# Tuning a nanobody against SpoVG

The target is the bacterial septation protein SpoVG.

Target sequence: MIKILKYRAVNKPPLVGFLDIEIDAWNLEIRDLSMIQMDGKRWFNLPTRPYTNENGEKKYAPIVKFTEDAVKKRFLSAVGHAFDEYCRLHQ

Starting nanobody, numbered sequentially rather than by an antibody scheme: QVQLQESGGGLVQAGGSLRLSCAASGSSLVFWAMGWYRQAPGKQRELVAVIVMEEAIYADSVKGRFTISRDNAKNTVYLQMDSLRPEDTAVYYCNAIVVRKGVYSYWGQGTQVTVSS

Structure prediction before any mutation:
């Protein structure tokens, strides 16, 4: 089960905010997941950090990464459901 | 200090194409997102296309006609606009977002795109 521990609104479109979450099965906290919105559609991203690679490319790289895309997709869907519950409880 | 400079706007016939460019200068900053907004006369500014990290996202009104791309080595974002329509006429603004200890949003001055019938 995933719980939302904290939501921080930012309002710099398309970035709307950041989430801190807890994964119950591992007693694990992951911080700074990002949420974006455009045209009524919503996406979540795993936390990233800025870096410049050896070719001079300036990128954001994942701090936490799933090795299987299908697992990542299910995980981020679960984060979305947890966020909806969080919003309902924090009206 | 970050400065964004747009180029590539102009006058074009309906059905034609333009390529917009926006270069970020004055910083070693890494942009979390770069993208394009537009504002037609008498209308509110609207988001056209954005790249968030490496994912391109488009407004429904431009899907299939516009392509956004990014050169991370140059801190430059491009908007390829094909099959242009008169309703695409607007000032196009470059936007960039930095995520560090805070979140910062930077805007260019805009470039005019005019599509005549």
């Amino acid at each position: 089960m995933i719980k939302i521990l904290k939501y921080r609104a930012v309002n710099k479109p398309p970035l709307v905010g950041f989430l801190d979450i807890e994964i119950d099965a591992w007693n694990l906290e992951i911080r700074d997941l990002s949420m974006i919105q455009m045209d009524g559609k919503r996406w979540f991203n795993l936390p990233t950090r800025p870096y410049t690679n050896e070719n001079g490319e300036k990128k954001y790289a994942p701090i936490v990464k799933f090795t299987e895309d299908a697992v990542k997709k299910r995980f981020l869907s679960a984060v979305g459901h947890a966020f909806d519950e969080y919003c309902r409880l924090h009206q | 200090q970050v400065q964004l400079q747009e180029s590539g706007g102009g006058l074009v016939q309906a059905g034609g194409s333009l390529r917009l460019s926006c270069a970020a200068s004055g910083s070693s900053l890494v942009f979390w997102a770069m993208g394009w907004y537009r504002q037609a006369p008498g209308k509110q500014r609207e988001l056209v296309a954005v790249i968030v990290m490496e994912e391109a996202i488009y407004a429904d009104s431009v899907k299939g006609r516009f392509t956004i791309s990014r050169d991370n080595a140059k801190n430059t974002v491009y908007l390829q606009m094909d099959s242009l329509r008169p309703e695409d006429t607007a000032v196009y603004y470059c936007n960039a977002i930095v995520v560090r200890k805070g979140v910062y949003s930077y805007w260019g001055q805009g470039t005019q795109v005019t599509v005549s019938s």

All structures and outcomes here come from computed predictions, not measurements.

## 1. Serine 28 to threonine

The binder's Ser28, in CDR1, grazes target Lys58. Is threonine a neutral change for predicted binding?

Result: Yes, neutral. Threonine makes the same glancing contact, so its extra methyl seems to add little. Ser28 stays.

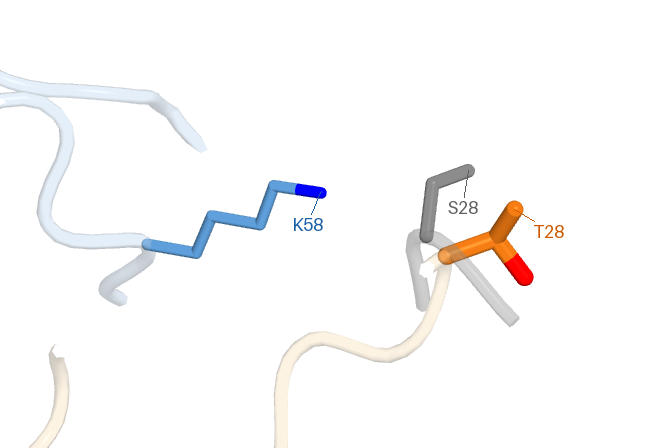
Serine 28 to threonine beside target Lys58, with the old side chain gray, the new one orange and the target blue. Only one of the repeated predictions is pictured each time, with dashes for its possible hydrogen bonds; some don't hold up in repeat predictions, and the text doesn't count them.

## 2. Isoleucine 57 to leucine, serine 105 to threonine

The binder's Ile57 (CDR2) rests against target Met38 and Trp43, and its Ser105 (CDR3) against target Lys12. Does this pair of substitutions leave predicted binding unchanged?

Result: No, it goes up, and both enter the working design. Leu57 keeps target Trp43 but leaves Met38, while Thr105 still meets target Lys12. The contacts don't explain the gain, and neither substitution can be credited alone.

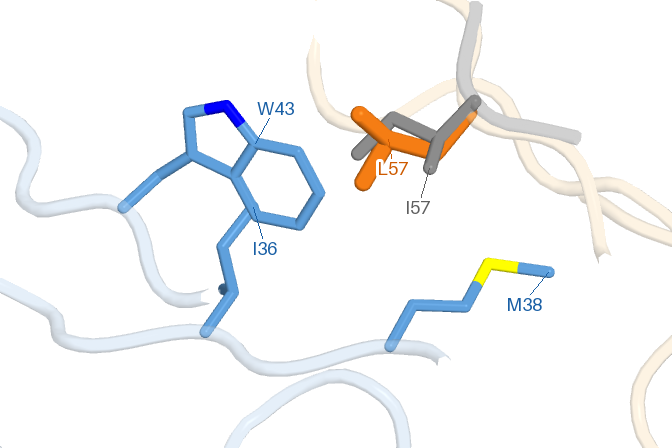
Isoleucine 57 to leucine near target Ile36, Met38 and Trp43.

## 3. Valine 30 to glycine

The binder's Val30 (CDR1) nestles among target Pro50, Lys58, Lys59 and Tyr60, with a backbone hydrogen bond to that tyrosine. Would ordering the glycine version give me a better predicted binder?

Result: No, a worse one. The hydrogen bond survives, but the packing goes, and binder Asn72 loses target Lys58. Small gains elsewhere apparently fail to compensate here, so Val30 stays.

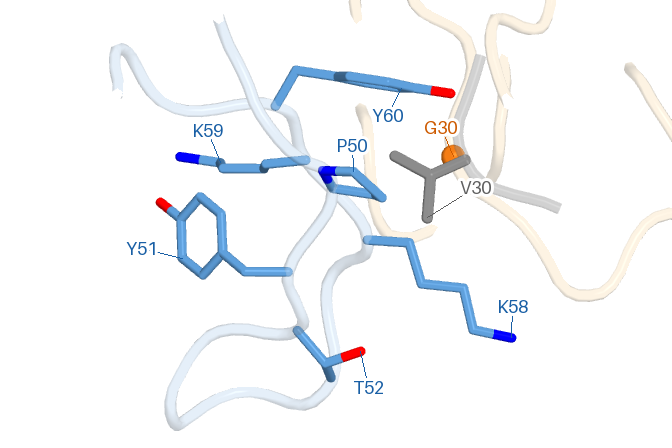
Valine 30 to glycine among target Pro50, Lys58, Lys59 and Tyr60.

## 4. Glutamate 55 to arginine

The binder's Glu55 (CDR2) only brushes target Trp43. What is the verdict on arginine?

Result: Predicted to be beneficial. Arg55 lies against that tryptophan, plausibly because a long side chain with a flat, positive tip suits an electron-rich ring. It joins the working design.

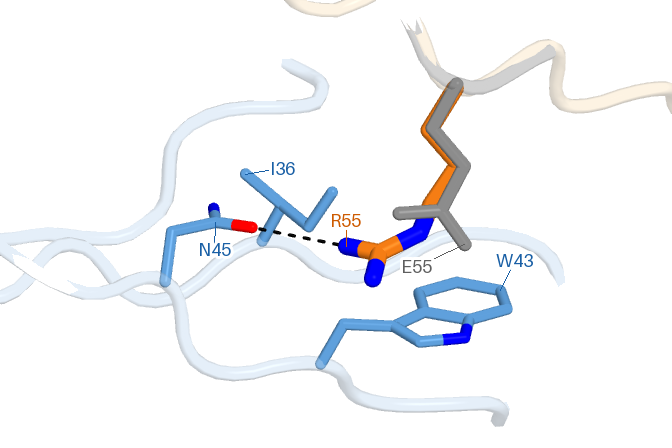
Glutamate 55 to arginine near target Ile36, Trp43 and Asn45.

## 5. Phenylalanine 31 to leucine

The binder's Phe31 (CDR1) makes slight contact with target Tyr60. Is leucine neutral for modelled binding?

Result: No, it's detrimental. That contact persists, but binder framework residues Asn72 and Ala73 lose target Lys58 and Glu57, respectively. The ring may help shape its own loop, and Phe31 stays.

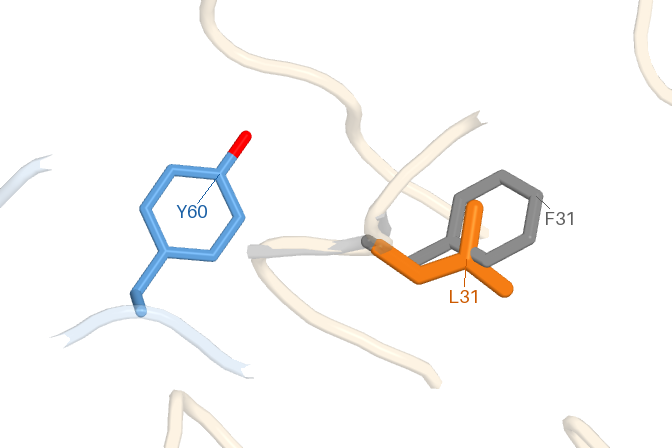
Phenylalanine 31 to leucine beside target Tyr60.

## 6. Tryptophan 32 to phenylalanine

The binder's Trp32 (CDR1) sits against target Leu15, Ile36 and Tyr60. Does phenylalanine leave computed binding unchanged?

Result: No, it goes down. Phenylalanine reaches the same residues, but its smaller ring probably fills this hydrophobic patch less completely. Trp32 stays.

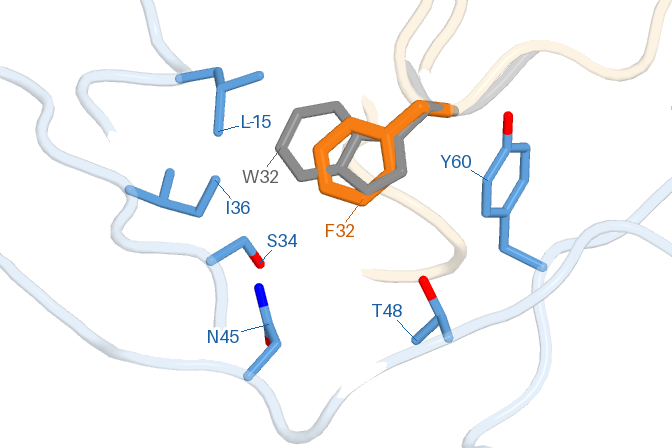
Tryptophan 32 to phenylalanine near target Leu15, Ile36 and Tyr60.

## 7. Serine 28 to glycine

The binder's Ser28 still skims target Lys58. Would ordering glycine here give me a better predicted binder?

Result: No, an equivalent one. The faint contact remains without a side chain, suggesting that this position asks for little. The working design keeps serine.

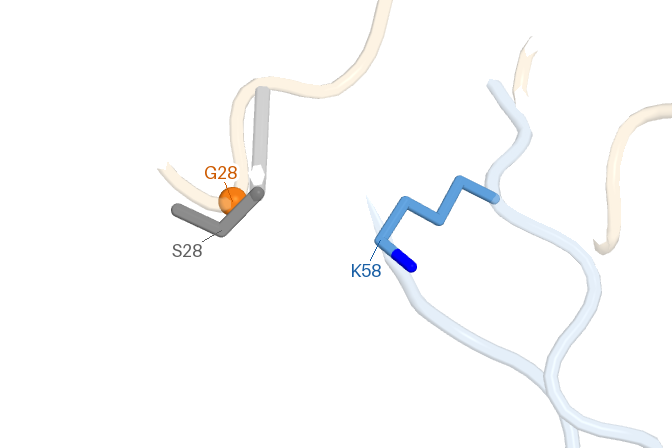
Serine 28 to glycine beside target Lys58.

## 8. Tryptophan 32 to phenylalanine, valine 99 to threonine

The binder's Trp32 covers target Leu15, Ile36 and Tyr60. Its Val99 (CDR3) touches target Phe18 and makes a backbone hydrogen bond to Tyr60. What is the verdict on replacing both?

Result: Predicted to be detrimental, and neither is kept. Phe32 retains its neighbors, while Thr99 keeps target Phe18 but loses the hydrogen bond. Binder Val103 leaves target Leu15, and binder Arg100 gains target Pro50. Phe32 already hurts alone, so threonine's share is unclear.

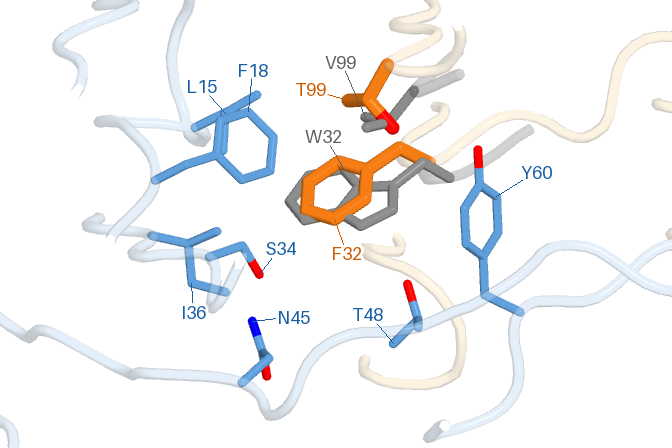
Tryptophan 32 to phenylalanine and valine 99 to threonine near target Leu15, Phe18, Ile36 and Tyr60.

## 9. Valine 103 to phenylalanine

The binder's Val103 (CDR3) tucks among target Val10, Lys12, Leu15 and Phe18. Is phenylalanine neutral for predicted binding?

Result: No, it's strongly detrimental. Phe103 keeps target Val10 and Lys12 but loses Leu15 and Phe18. The ring is probably too bulky to settle where valine does, so Val103 stays.

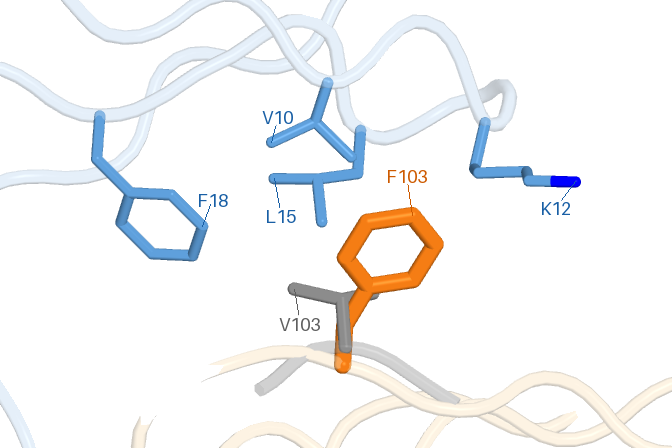
Valine 103 to phenylalanine near target Val10, Lys12, Leu15 and Phe18.

## 10. Lysine 101 to arginine

The binder's Lys101 (CDR3) has no lasting contact with the target. Does arginine leave modelled binding unchanged?

Result: Yes, essentially unchanged. Arginine preserves the charge and finds no stable partner either. Lys101 stays.

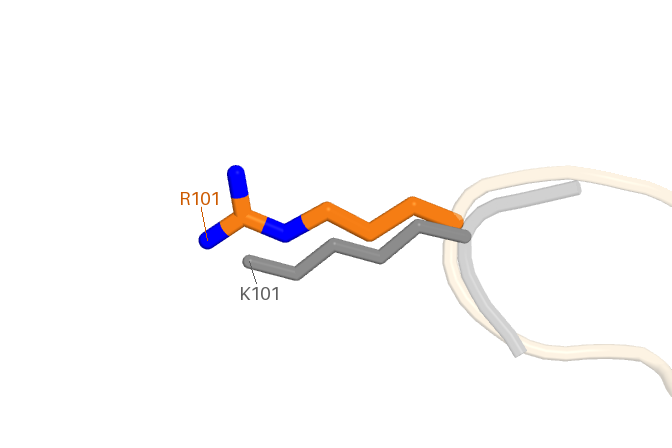
Lysine 101 to arginine, with no target residue close enough to draw.

## 11. Valine 30 to proline

The binder's Val30 contacts target Pro50, Lys58, Lys59 and Tyr60. Would ordering proline give me a better predicted binder?

Result: No, an equivalent one, so valine stays. Proline, also compact and nonpolar, preserves the packing and backbone hydrogen bond, and binder Leu29 gains target Pro50. Binder Asn72 and Ala73 lose their contacts, so that loss alone need not be costly.

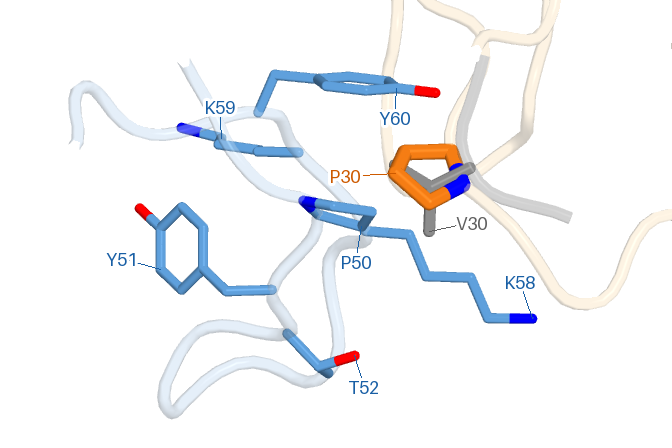
Valine 30 to proline among target Pro50, Lys58, Lys59 and Tyr60.

## 12. Phenylalanine 31 to lysine

The binder's Phe31 lightly touches target Tyr60. What is the verdict on lysine?

Result: Predicted to be detrimental. The light touch remains and binder Ser28 gains a hydrogen bond to target Lys58, while binder Asn72 and Ala73 disengage. With leucine also faring worse, a structural role for the ring seems plausible. Phe31 stays.

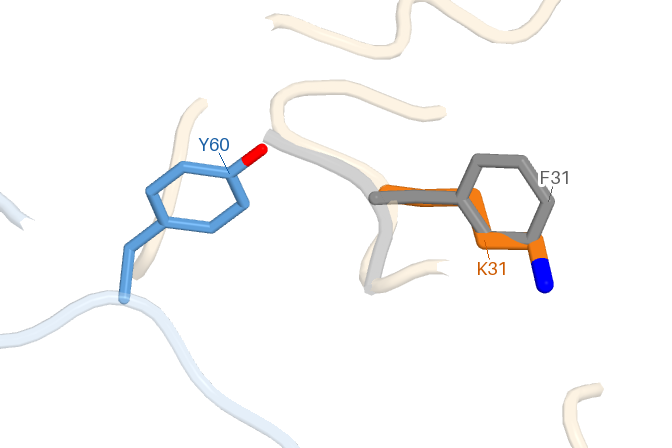
Phenylalanine 31 to lysine beside target Tyr60.

## 13. Valine 98 to phenylalanine

The binder's Val98 (CDR3) just reaches target Tyr60. Is phenylalanine neutral for computed binding?

Result: No, it's strongly detrimental, and Val98 stays. The contact remains marginal, hydrogen bonds to target Lys58 rearrange, and binder Ala73 leaves target Glu57. These shifts hardly explain so large a drop, though the ring might crowd the binder's own loops.

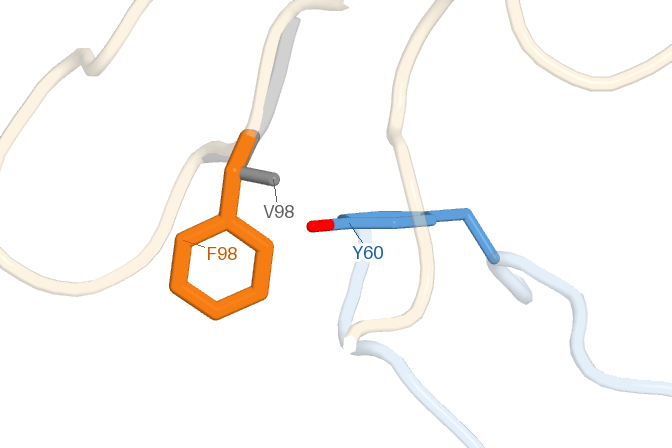
Valine 98 to phenylalanine beside target Tyr60.

## 14. Arginine 55 to tyrosine

The binder's Arg55 leans on target Trp43. Does tyrosine leave predicted binding unchanged?

Result: No, it goes down. Tyr55 trades that tryptophan for target Ile36 and Asn45, hydrogen bonding to the latter, and binder Asp60 loses its packing against target Asp39. The arginine–tryptophan pairing appears worth more than the new contacts, so Arg55 stays.

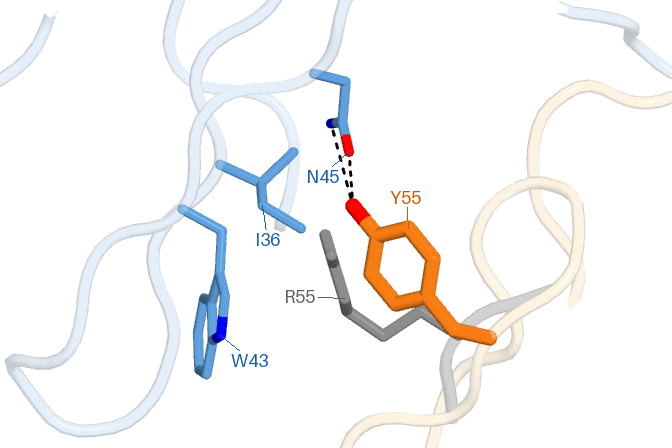
Arginine 55 to tyrosine near target Ile36, Trp43 and Asn45.

## 15. Valine 30 to glycine, lysine 101 to arginine

The binder's Val30 fits against target Pro50, Lys58, Lys59 and Tyr60, while its Lys101 has no regular partner. Would ordering both substitutions give me a better predicted binder?

Result: No, an equivalent one, and neither is kept. Gly30 retains only the backbone hydrogen bond, Arg101 stays unengaged, and binder Asn72 loses target Lys58. However, binder Leu29 reaches target Pro50, and binder Ser27 makes a backbone hydrogen bond to target Lys58, which may offset glycine's earlier cost. Arg55 has also arrived since trial 3, so Arg101 cannot be credited.

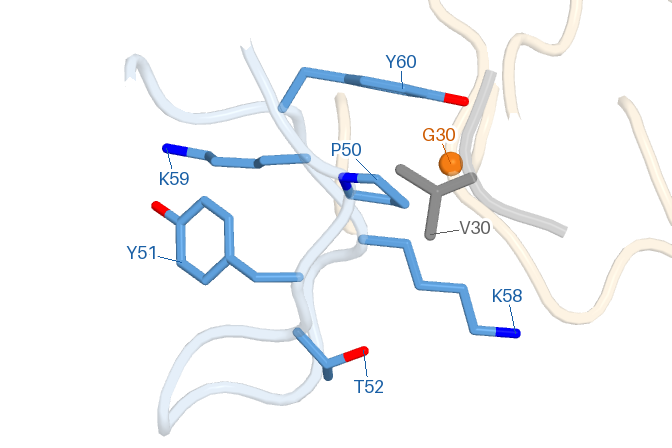
Valine 30 to glycine near target Pro50, Lys58, Lys59 and Tyr60.

## 16. Valine 30 to glycine, tryptophan 32 to phenylalanine

The binder's Val30 meets target Pro50, Lys58, Lys59 and Tyr60, and its Trp32 meets target Leu15, Ile36 and Tyr60. What is the verdict on shrinking both?

Result: Predicted to be strongly detrimental, and both originals stay. Gly30 keeps just its hydrogen bond, while Phe32 retains its partners. Binder Asn72 and Ala73 lose contact, though binder Ile97 gains target Lys12. The drop exceeds that of either substitution alone, perhaps because both thin the packing around target Tyr60.

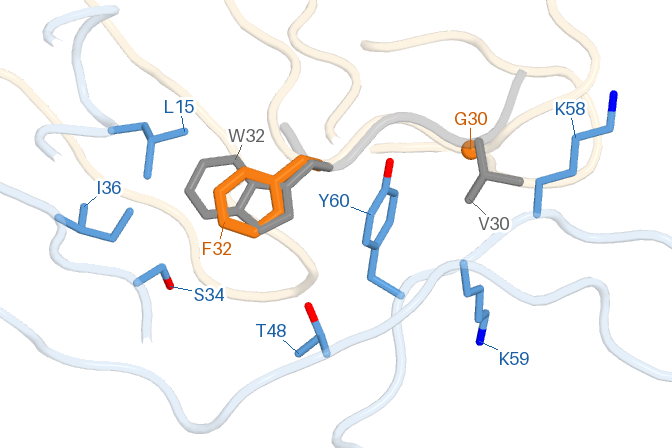
Valine 30 to glycine and tryptophan 32 to phenylalanine near target Leu15, Ile36, Lys58 and Tyr60.

## What SpoVG wants from a binder

The best design comes from trial 4 and carries Arg55, Leu57 and Thr105. Its predicted binding is far better than the starting nanobody's, with moderate confidence in the modelled interface.

Final sequence: QVQLQESGGGLVQAGGSLRLSCAASGSSLVFWAMGWYRQAPGKQRELVAVIVMERALYADSVKGRFTISRDNAKNTVYLQMDSLRPEDTAVYYCNAIVVRKGVYTYWGQGTQVTVSS

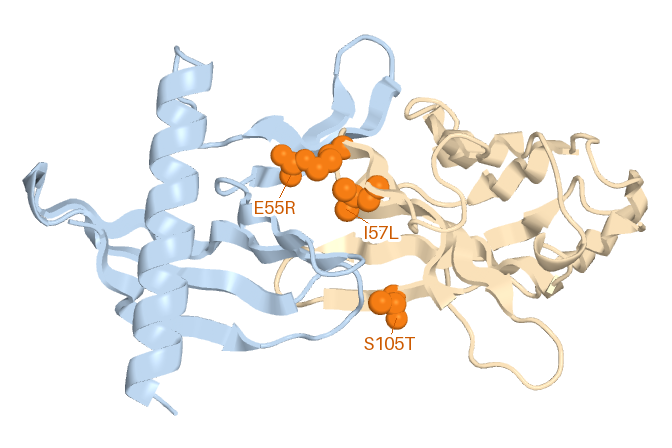
The final complex, with the target pale blue, the binder pale orange and side chains that differ from the start as orange spheres.

The predictions favor close-fitting hydrophobic side chains on the binder: tryptophan at 32 against target Leu15, Ile36 and Tyr60, valine or proline at 30 beside target Pro50, and compact valine at 103 near target Leu15 and Phe18. Binder Val30 and Val99 also make backbone hydrogen bonds to target Tyr60. Facing target Trp43, arginine at binder position 55 is preferred over glutamate or tyrosine, while Leu57 and Thr105 are supported only as a pair.

Binder positions 28 and 101 tolerate the modest changes tried. The predictions argue against phenylalanine at 98 or 103, against replacing Phe31 with leucine or lysine, and against shrinking Trp32, especially alongside glycine at 30.